A glutamate at the end of a helix stands out in this site, a long, charged side chain beside a surface rich in small alanines. It belongs to ketohydroxyglutarate aldolase from Planctomycetia, and the sequence used may be one domain of that enzyme. The binder is a nanobody of 121 residues. All structures and outcomes here are computed, and none has been checked by experiment.

Target sequence: MAEPMKVIVTLDDKHVPEIEQIAAQCEAAGMKVMSQLEMLGQITGDVDPKLQAALREIPGVLSVEESKDVQL

Starting nanobody: QVQLVESGGGLVQAGGSLRLSCAASGFTVSGNINRWYRQAPGKEREWVAAISPYGDRTYYADSVKGRFTISRDNAKNTVYLQMNSLKPEDTAVYYCNVLIIRDSRSVDNYWGQGTQVTVSA

Computed backbone of the complex, before any changes:
Amino acid sequence: MAEPMKVIVTLDDKHVPEIEQIAAQCEAAGMKVMSQLEMLGQITGDVDPKLQAALREIPGVLSVEESKDVQL
Amino acid sequence: QVQLVESGGGLVQAGGSLRLSCAASGFTVSGNINRWYRQAPGKEREWVAAISPYGDRTYYADSVKGRFTISRDNAKNTVYLQMNSLKPEDTAVYYCNVLIIRDSRSVDNYWGQGTQVTVSA
């Protein structure tokens, strides 16, 4: 069993108002969403490394980056 | 080789129901991420619903929550969108989508050609 990867999903500015909806799409792709940081336009949480590439295919996602120190 | 073919669209009165089907070939729907999107004229394509790889969780846009249901029939290799209590605002071309997970760095993104849904007042 692989350890979950801590990730930060960054949204483009146009999609920040839809962060709750995009977080639901992230969960559908296998991410365990831990926080939605609307002021930063970021969604944080854990994902199986095998599934991380799917997060980049969600419209409105600008980047997906691994984080070792997730703010919380 | 991968194909997604939507069907079940059409003209329906407000308050009515339709069931969209997305028949898949070239891969199995189980184990992959299945999504529905829609696009009304002059608008950007918007997310409607998604079903998790093993079908244990379903997710919906706020505008359709409680009215639409995504489901999957693995034996028929088909994904469905049940649309109830339809409104004129639901008028759009509906697209079936799959994210086929190959490995941690590789996912293939496939779209169907779409099916028109028109809801008259």
């Amino acid at each position: 069993m692989a350890e979950p990867m801590k990730v930060i999903v960054t949204l483009d500015d146009k999609h920040v108002p839809e962060i709750e909806q995009i977080a639901a799409q992230c969960e559908a792709a296998g991410m365990k969403v831990m926080s939605q940081l609307e002021m930063l336009g970021q969604i944080t949480g854990d994902v199986d490394p095998k599934l991380q590439a799917a997060l980049r295919e969600i419209p409105g996602v600008l980047s997906v980056e691994e984080s070792k120190d997730v703010q919380l | 080789q991968v194909q997604l073919v939507e069907s079940g669209g059409g003209l329906v009165q407000a308050g009515g129901s339709l069931r969209l089907s997305c028949a898949a070939s070239g891969f199995t729907v189980s184990g992959n991420i299945n999504r529905w999107y829609r696009q009304a004229p002059g608008k950007e394509r918007e997310w409607v619903a998604a079903i998790s790889p093993y079908g244990d969780r379903t997710y919906y846009a706020d505008s359709v929550k409680g009215r639409f249901t995504i489901s999957r029939d693995n034996a028929k290799n088909t994904v469905y969108l049940q649309m109830n209590s339809l409104k004129p605002e639901d008028t759009a071309v509906y697209y079936c989508n799959v994210l086929i997970i190959r490995d941690s760095r590789s996912v293939d993104n496939y779209w169907g050609q779409g099916t028109q849904v028109t809801v008259s007042a």

Numbering runs sequentially along each chain and follows no antibody scheme. The glutamate is target E57, which initially meets the binder's CDR3 loop and R35 of CDR1. The binder's framework and CDR2 lie along the target helix that runs through Q21, A24, Q25 and A28. Each trial makes substitutions in the template, the best design so far, and is compared with it.

## Trial 1: I33T and N34M

The CDR1 substitutions I33T and N34M are strongly disfavored by the calculation. In the template, binder I33 rests against target A29, while N34 has no steady contact. Threonine is smaller and more polar than isoleucine, but the variant cannot be placed reliably on the target, so the effects of the two changes cannot be separated.

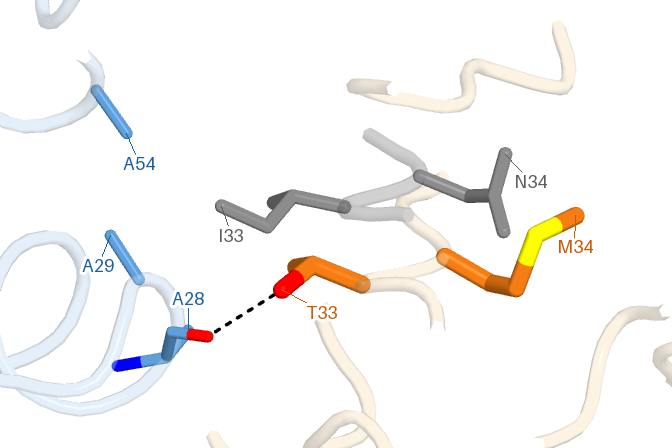
I33T and N34M near target A28, A29 and A54, with old side chains in gray, new ones in orange and target residues in blue. Only one of the repeated predictions is pictured each time, with dashes for its possible hydrogen bonds; the text counts only contacts that most of the models share.

## Trial 2: I101S and N109K

With I101S and N109K in CDR3, computed binding falls sharply. Binder I101 had lain against target L51, and N109 had hydrogen-bonded to target E57. Serine offers little surface to a leucine, which may be part of the cost. Lysine could in principle pair with E57, but no dependable pose emerges.

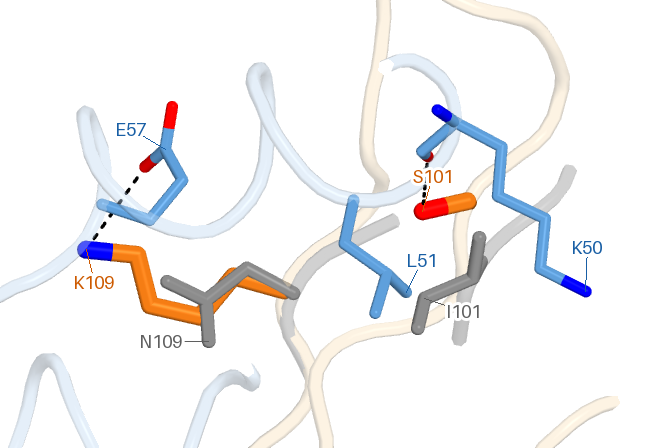
I101S and N109K with target K50, L51 and E57.

## Trial 3: I33T and R35Y

Combining I33T with R35Y makes the design more likely to bind, by the model. Binder T33 keeps the contact with target A29, adds one with A28 and hydrogen-bonds to the A28 backbone. Binder R35 had bonded to the backbone of target E57, whereas Y35 lies against target Q25 and bonds to its backbone. CDR3 also gains contact, with I101 and V107 meeting target A54 and N109 settling against E57.

Both new side chains combine a hydroxyl with nonpolar surface, which plausibly suits a helix with accessible backbone atoms. This variant becomes the template.

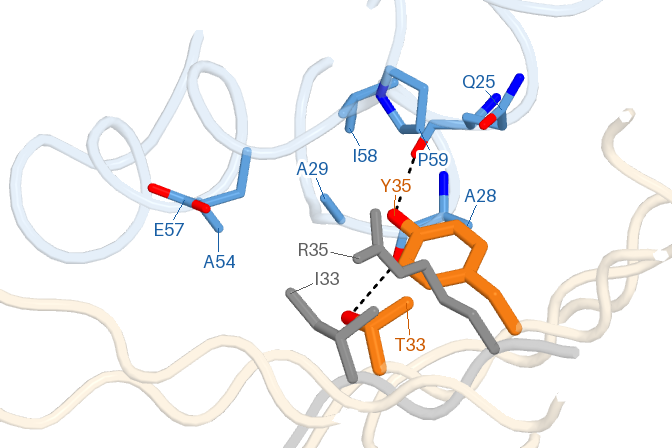
R35Y and I33T among target residues including Q25, A28, A29 and E57.

## Trial 4: Y59T and L99N

The calculation heavily disfavors Y59T with L99N and gives the variant no reliable placement. Binder Y59 had covered target A24, E27 and A28, and L99 had pressed against target A54 and E57. Both substitutions remove nonpolar surface opposite alanines, a likely reason for the loss.

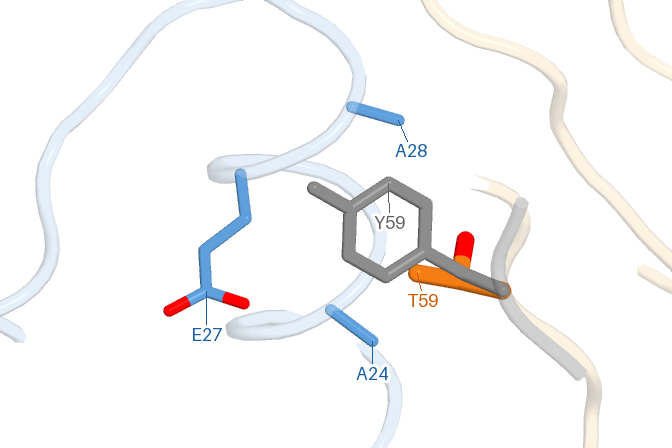
Y59T with target A24, E27 and A28.

## Trial 5: G31D and N34M

Computed binding goes up with G31D and N34M. Neither CDR1 position touches the target steadily before or after. Elsewhere, binder T33 loses its contact with target A29 and N109 packs less closely against target E57, so the contacts do not explain the gain. N34M, part of the unfavorable pair in trial 1, is evidently acceptable in this setting. Both substitutions join the template.

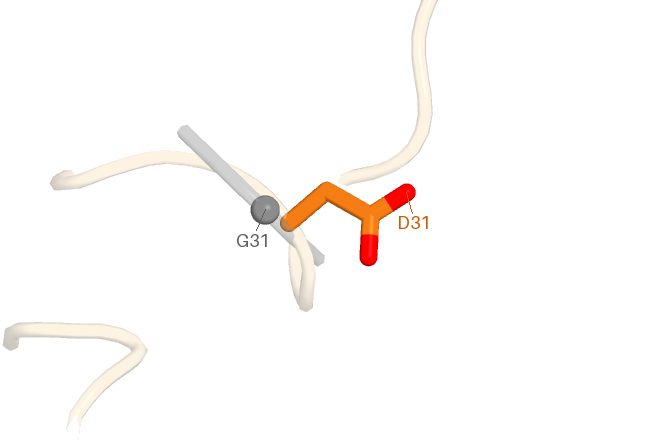
G31D, with no target residue close enough to be drawn.

## Trial 6: T33I and Y35R

Restoring the starting residues with T33I and Y35R leaves the design much less likely to bind, by the model. The template's T33 and Y35 hydrogen-bond to the backbones of target A28 and Q25, respectively, and fit against those residues. Without them the pose becomes uncertain, which supports the value of the pair without ranking its members.

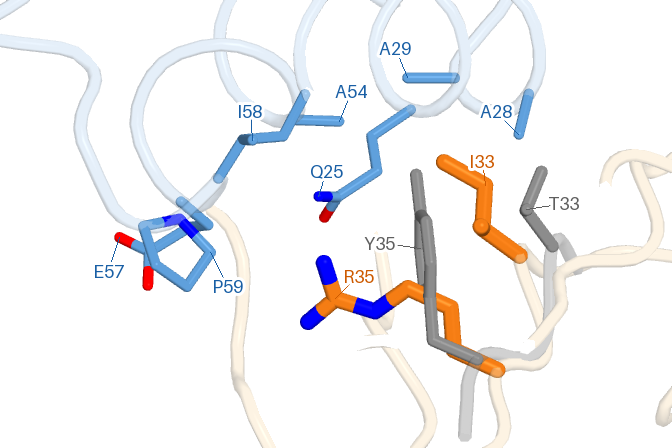
Y35R and T33I among target residues including Q25, A28, A29 and E57.

## Trial 7: Y35R and Y54G

Y35R together with Y54G sends computed binding steeply down. Binder Y35 had lain against target Q25 and A28, and Y54 in CDR2 against target G30. Both rings are gone, and the model finds no settled arrangement. Keeping T33 is not enough to offset these changes.

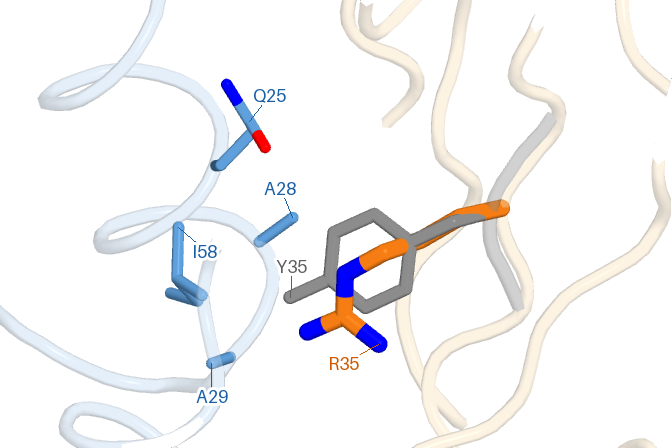
Y35R, with the variant laid onto the earlier design's pose, near target Q25, A28, A29 and I58.

## Trial 8: Y54M and V107I

The pair Y54M and V107I is disfavored by a wide margin in the calculation. Binder M54 does not hold the tyrosine's contact with target G30. Binder I107 still meets target A53 and A54 but, unlike valine, misses E57, and I101 loses target A54. Both new residues are hydrophobic, so shape probably matters here as well as nonpolar character.

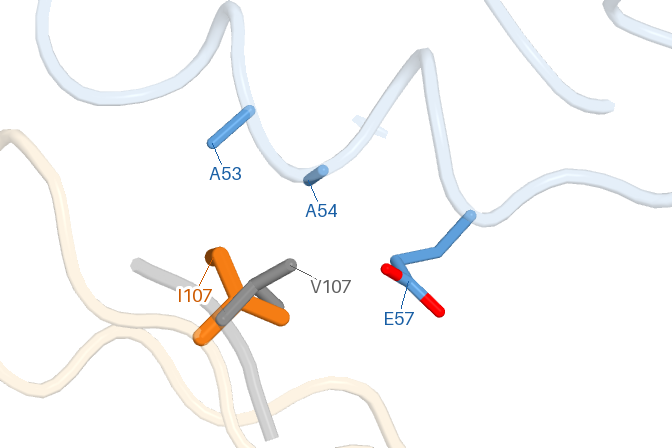
V107I with target A53, A54 and E57.

## Trial 9: G55D and D56G

The calculation favors G55D and D56G, which shift an aspartate one place along CDR2. Neither position had a steady contact. Now binder D55 just grazes target E27, G56 remains free, and Y35 loses its contact with target A28. These contacts do not account for the gain, although moving a glycine could change the loop's preferred shape. The pair is carried into the template.

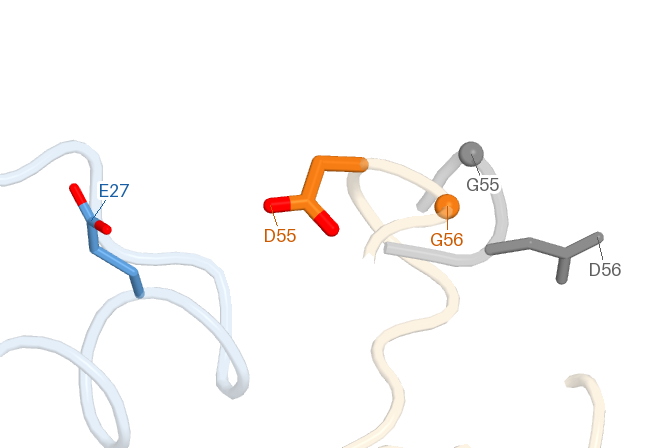
G55D and D56G near target E27.

## Trial 10: Y59E and S104E

With Y59E and S104E, the model makes binding far less likely. Of the tyrosine's partners, target A24, E27 and A28, binder E59 packs only against A24, and it brings a negative charge near E27. Binder S104 had brushed target P49 and A53, while E104 lies against target K50. CDR2 also loses the packing of S52 against target A28 and of Y54 against A29 and G30. Repulsion and lost coverage plausibly outweigh the new contact.

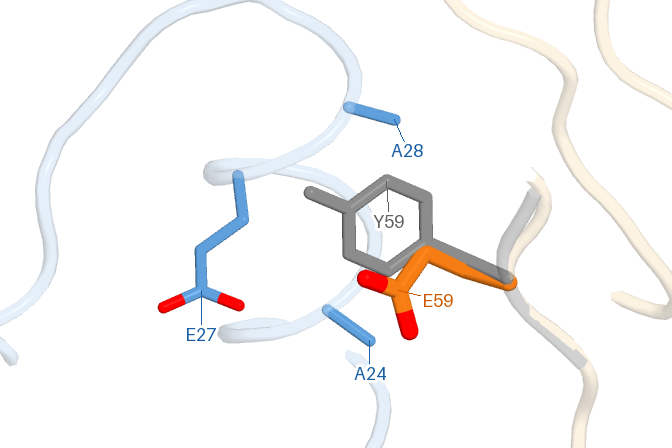
Y59E with target A24, E27 and A28.

## Trial 11: Y54M and S104G

Y54M with S104G produces a large drop in computed binding. Binder Y54 spans target A29, G30 and L51 in the template, and methionine again holds no steady contact. Binder S52 also stops packing against target A28. Position 104 merely trades light contact with target P49 and A53 for light contact with K50. Read with trial 8, this points toward the missing ring, though Y54M is not tested alone.

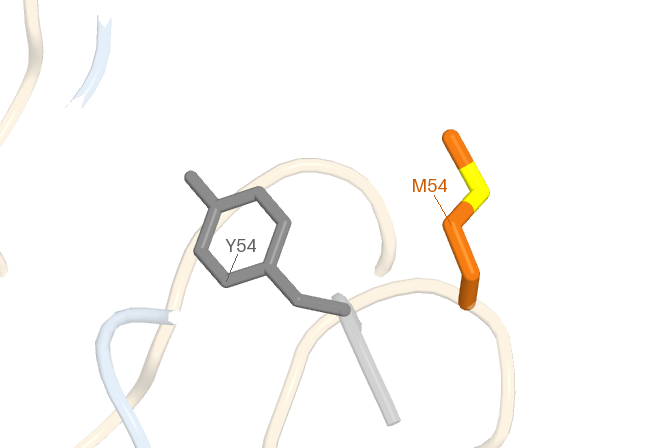
Y54M, with the old binder laid onto the new pose and no target residue close enough to be drawn.

## Trial 12: T33S and S52D

The substitutions T33S and S52D are markedly disfavored by the calculation, and the pose is unresolved. Binder T33 and S52 had each fitted against target A28 and hydrogen-bonded to its backbone. Serine at 33 keeps the hydroxyl but loses a methyl group. Aspartate at 52 would normally be unable to donate a hydrogen bond and would add negative charge near target E27. Either could contribute.

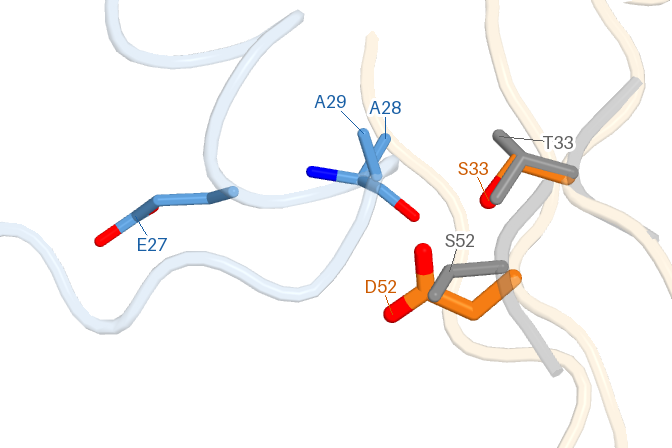
S52D and T33S, with the variant laid onto the earlier design's pose, near target E27, A28 and A29.

## Trial 13: S52K and Y59V

Computed binding goes far down with S52K and Y59V, and no trustworthy pose remains. Both binder positions had contacted target A28. Lysine may be too long for the place where serine bonds to the backbone, and valine is probably too short to cover target A24, E27 and A28 as tyrosine does.

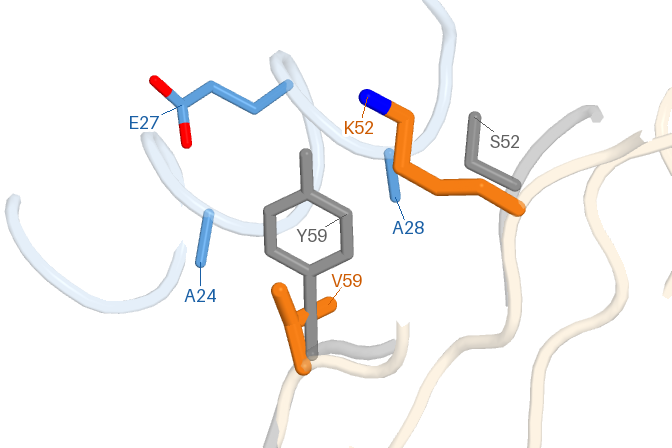
Y59V and S52K with target A24, E27 and A28.

## Trial 14: D55N and N109E

A variant carrying D55N and N109E is much less likely to bind, by the model, which cannot position it with confidence. Binder D55 had only skimmed target E27, whereas N109 had hydrogen-bonded to target E57. Replacing that amide with an acid would set like charges together, making N109E the more plausible cause.

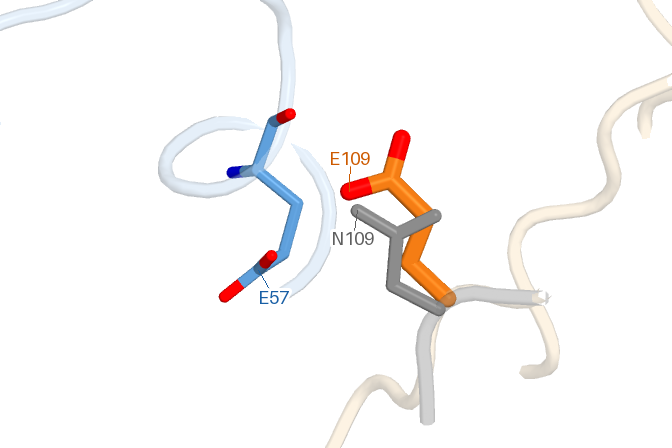
N109E, with the variant laid onto the earlier design's pose, near target E57.

## Trial 15: Y59K and S104W

Y59K and S104W are strongly disfavored by the calculation, with no consistent placement. Lysine at binder position 59 could complement target E27, but it lacks the flat ring that also covered A24 and A28. Tryptophan adds considerable bulk where binder S104 had only brushed target P49 and A53, and may not fit.

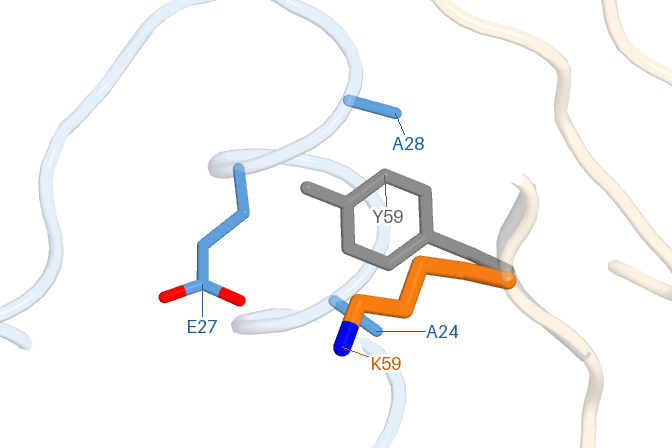
Y59K, with the variant laid onto the earlier design's pose, near target A24, E27 and A28.

## Trial 16: D55E and R105N

Computed binding goes down with D55E and R105N. Binder E55 loses the aspartate's faint contact with target E27, while N105 grazes target A53 much as arginine did. The clearer change is that binder Y54 no longer meets target A29 and L51, suggesting an indirect effect on how CDR2 sits.

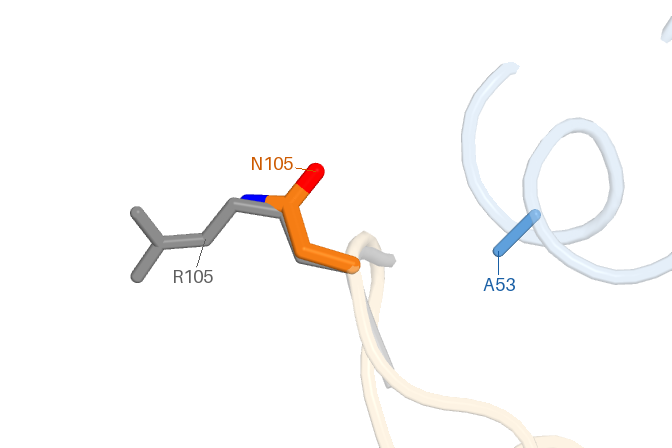
R105N beside target A53.

## Trial 17: S52N and S106H

By the model, S52N with S106H makes binding less likely. Binder N52 still touches target A28 but lacks serine's backbone hydrogen bond, and Y54 loses target A29. Binder H106, like the serine before it, only skims target A53. In the framework, Y37 gains packing against target Q25 and E44 a hydrogen bond to target H15, apparently too little to compensate.

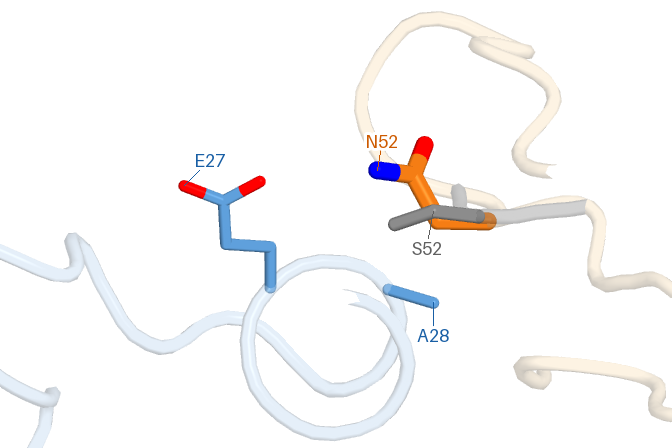
S52N with target E27 and A28.

## Trial 18: Y59D and N109K

Y59D with N109K lowers computed binding greatly and leaves the pose undefined. Aspartate removes the binder's ring from target A24, E27 and A28 and would bring like charge near E27. Lysine replaces the amide that bonded to target E57. As in trial 2, an opposite charge at 109 does not secure a favorable result.

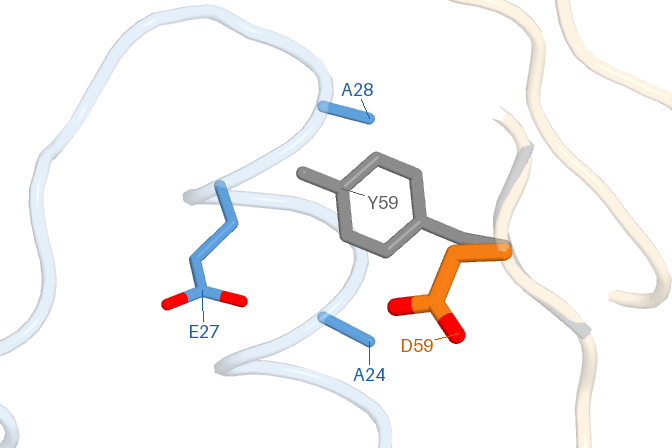
Y59D, with the variant laid onto the earlier design's pose, near target A24, E27 and A28.

## The resulting design

The best design is the template from trial 9, carrying G31D, I33T, N34M, R35Y, G55D and D56G. It is far more likely to bind than the starting nanobody, by the model, and its interface is predicted with confidence.

Final nanobody: QVQLVESGGGLVQAGGSLRLSCAASGFTVSDNTMYWYRQAPGKEREWVAAISPYDGRTYYADSVKGRFTISRDNAKNTVYLQMNSLKPEDTAVYYCNVLIIRDSRSVDNYWGQGTQVTVSA

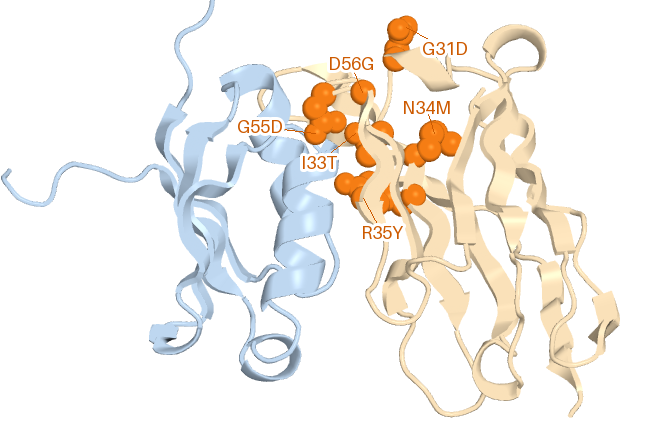
The whole final complex, with the target in pale blue, the binder in pale orange and side chains that differ from the start as orange spheres.

## What the target wants from a binder

The predictions favor small hydroxyl side chains and aromatic rings along the target helix containing Q25 and A28. Binder T33 and S52 hydrogen-bond to the A28 backbone, and Y35 to that of Q25. Binder Y59 covers target A24, E27 and A28, while Y54 spans A29, G30 and L51. The framework adds W47 against target Q21, A24 and Q25, Y37 against Q25 and P59, and a salt bridge from E44 to target K14, though none of these is varied.

On the other helix, the predictions favor aliphatic residues at binder positions 99, 101 and 107, facing target L51, A53, A54 and E57, with a neutral asparagine at 109 bonding to E57. The favored pairs at binder positions 31 and 34 and at 55 and 56 have no clear explanation in the contacts.

The calculations argue against replacing the tyrosines at binder positions 35, 54 and 59, enlarging S52, making 99 or 101 polar, or putting either charge at 109. Because every trial changes two residues, these preferences are inferred from pairs and are firmest where a pattern recurs, as at Y54, Y59 and N109.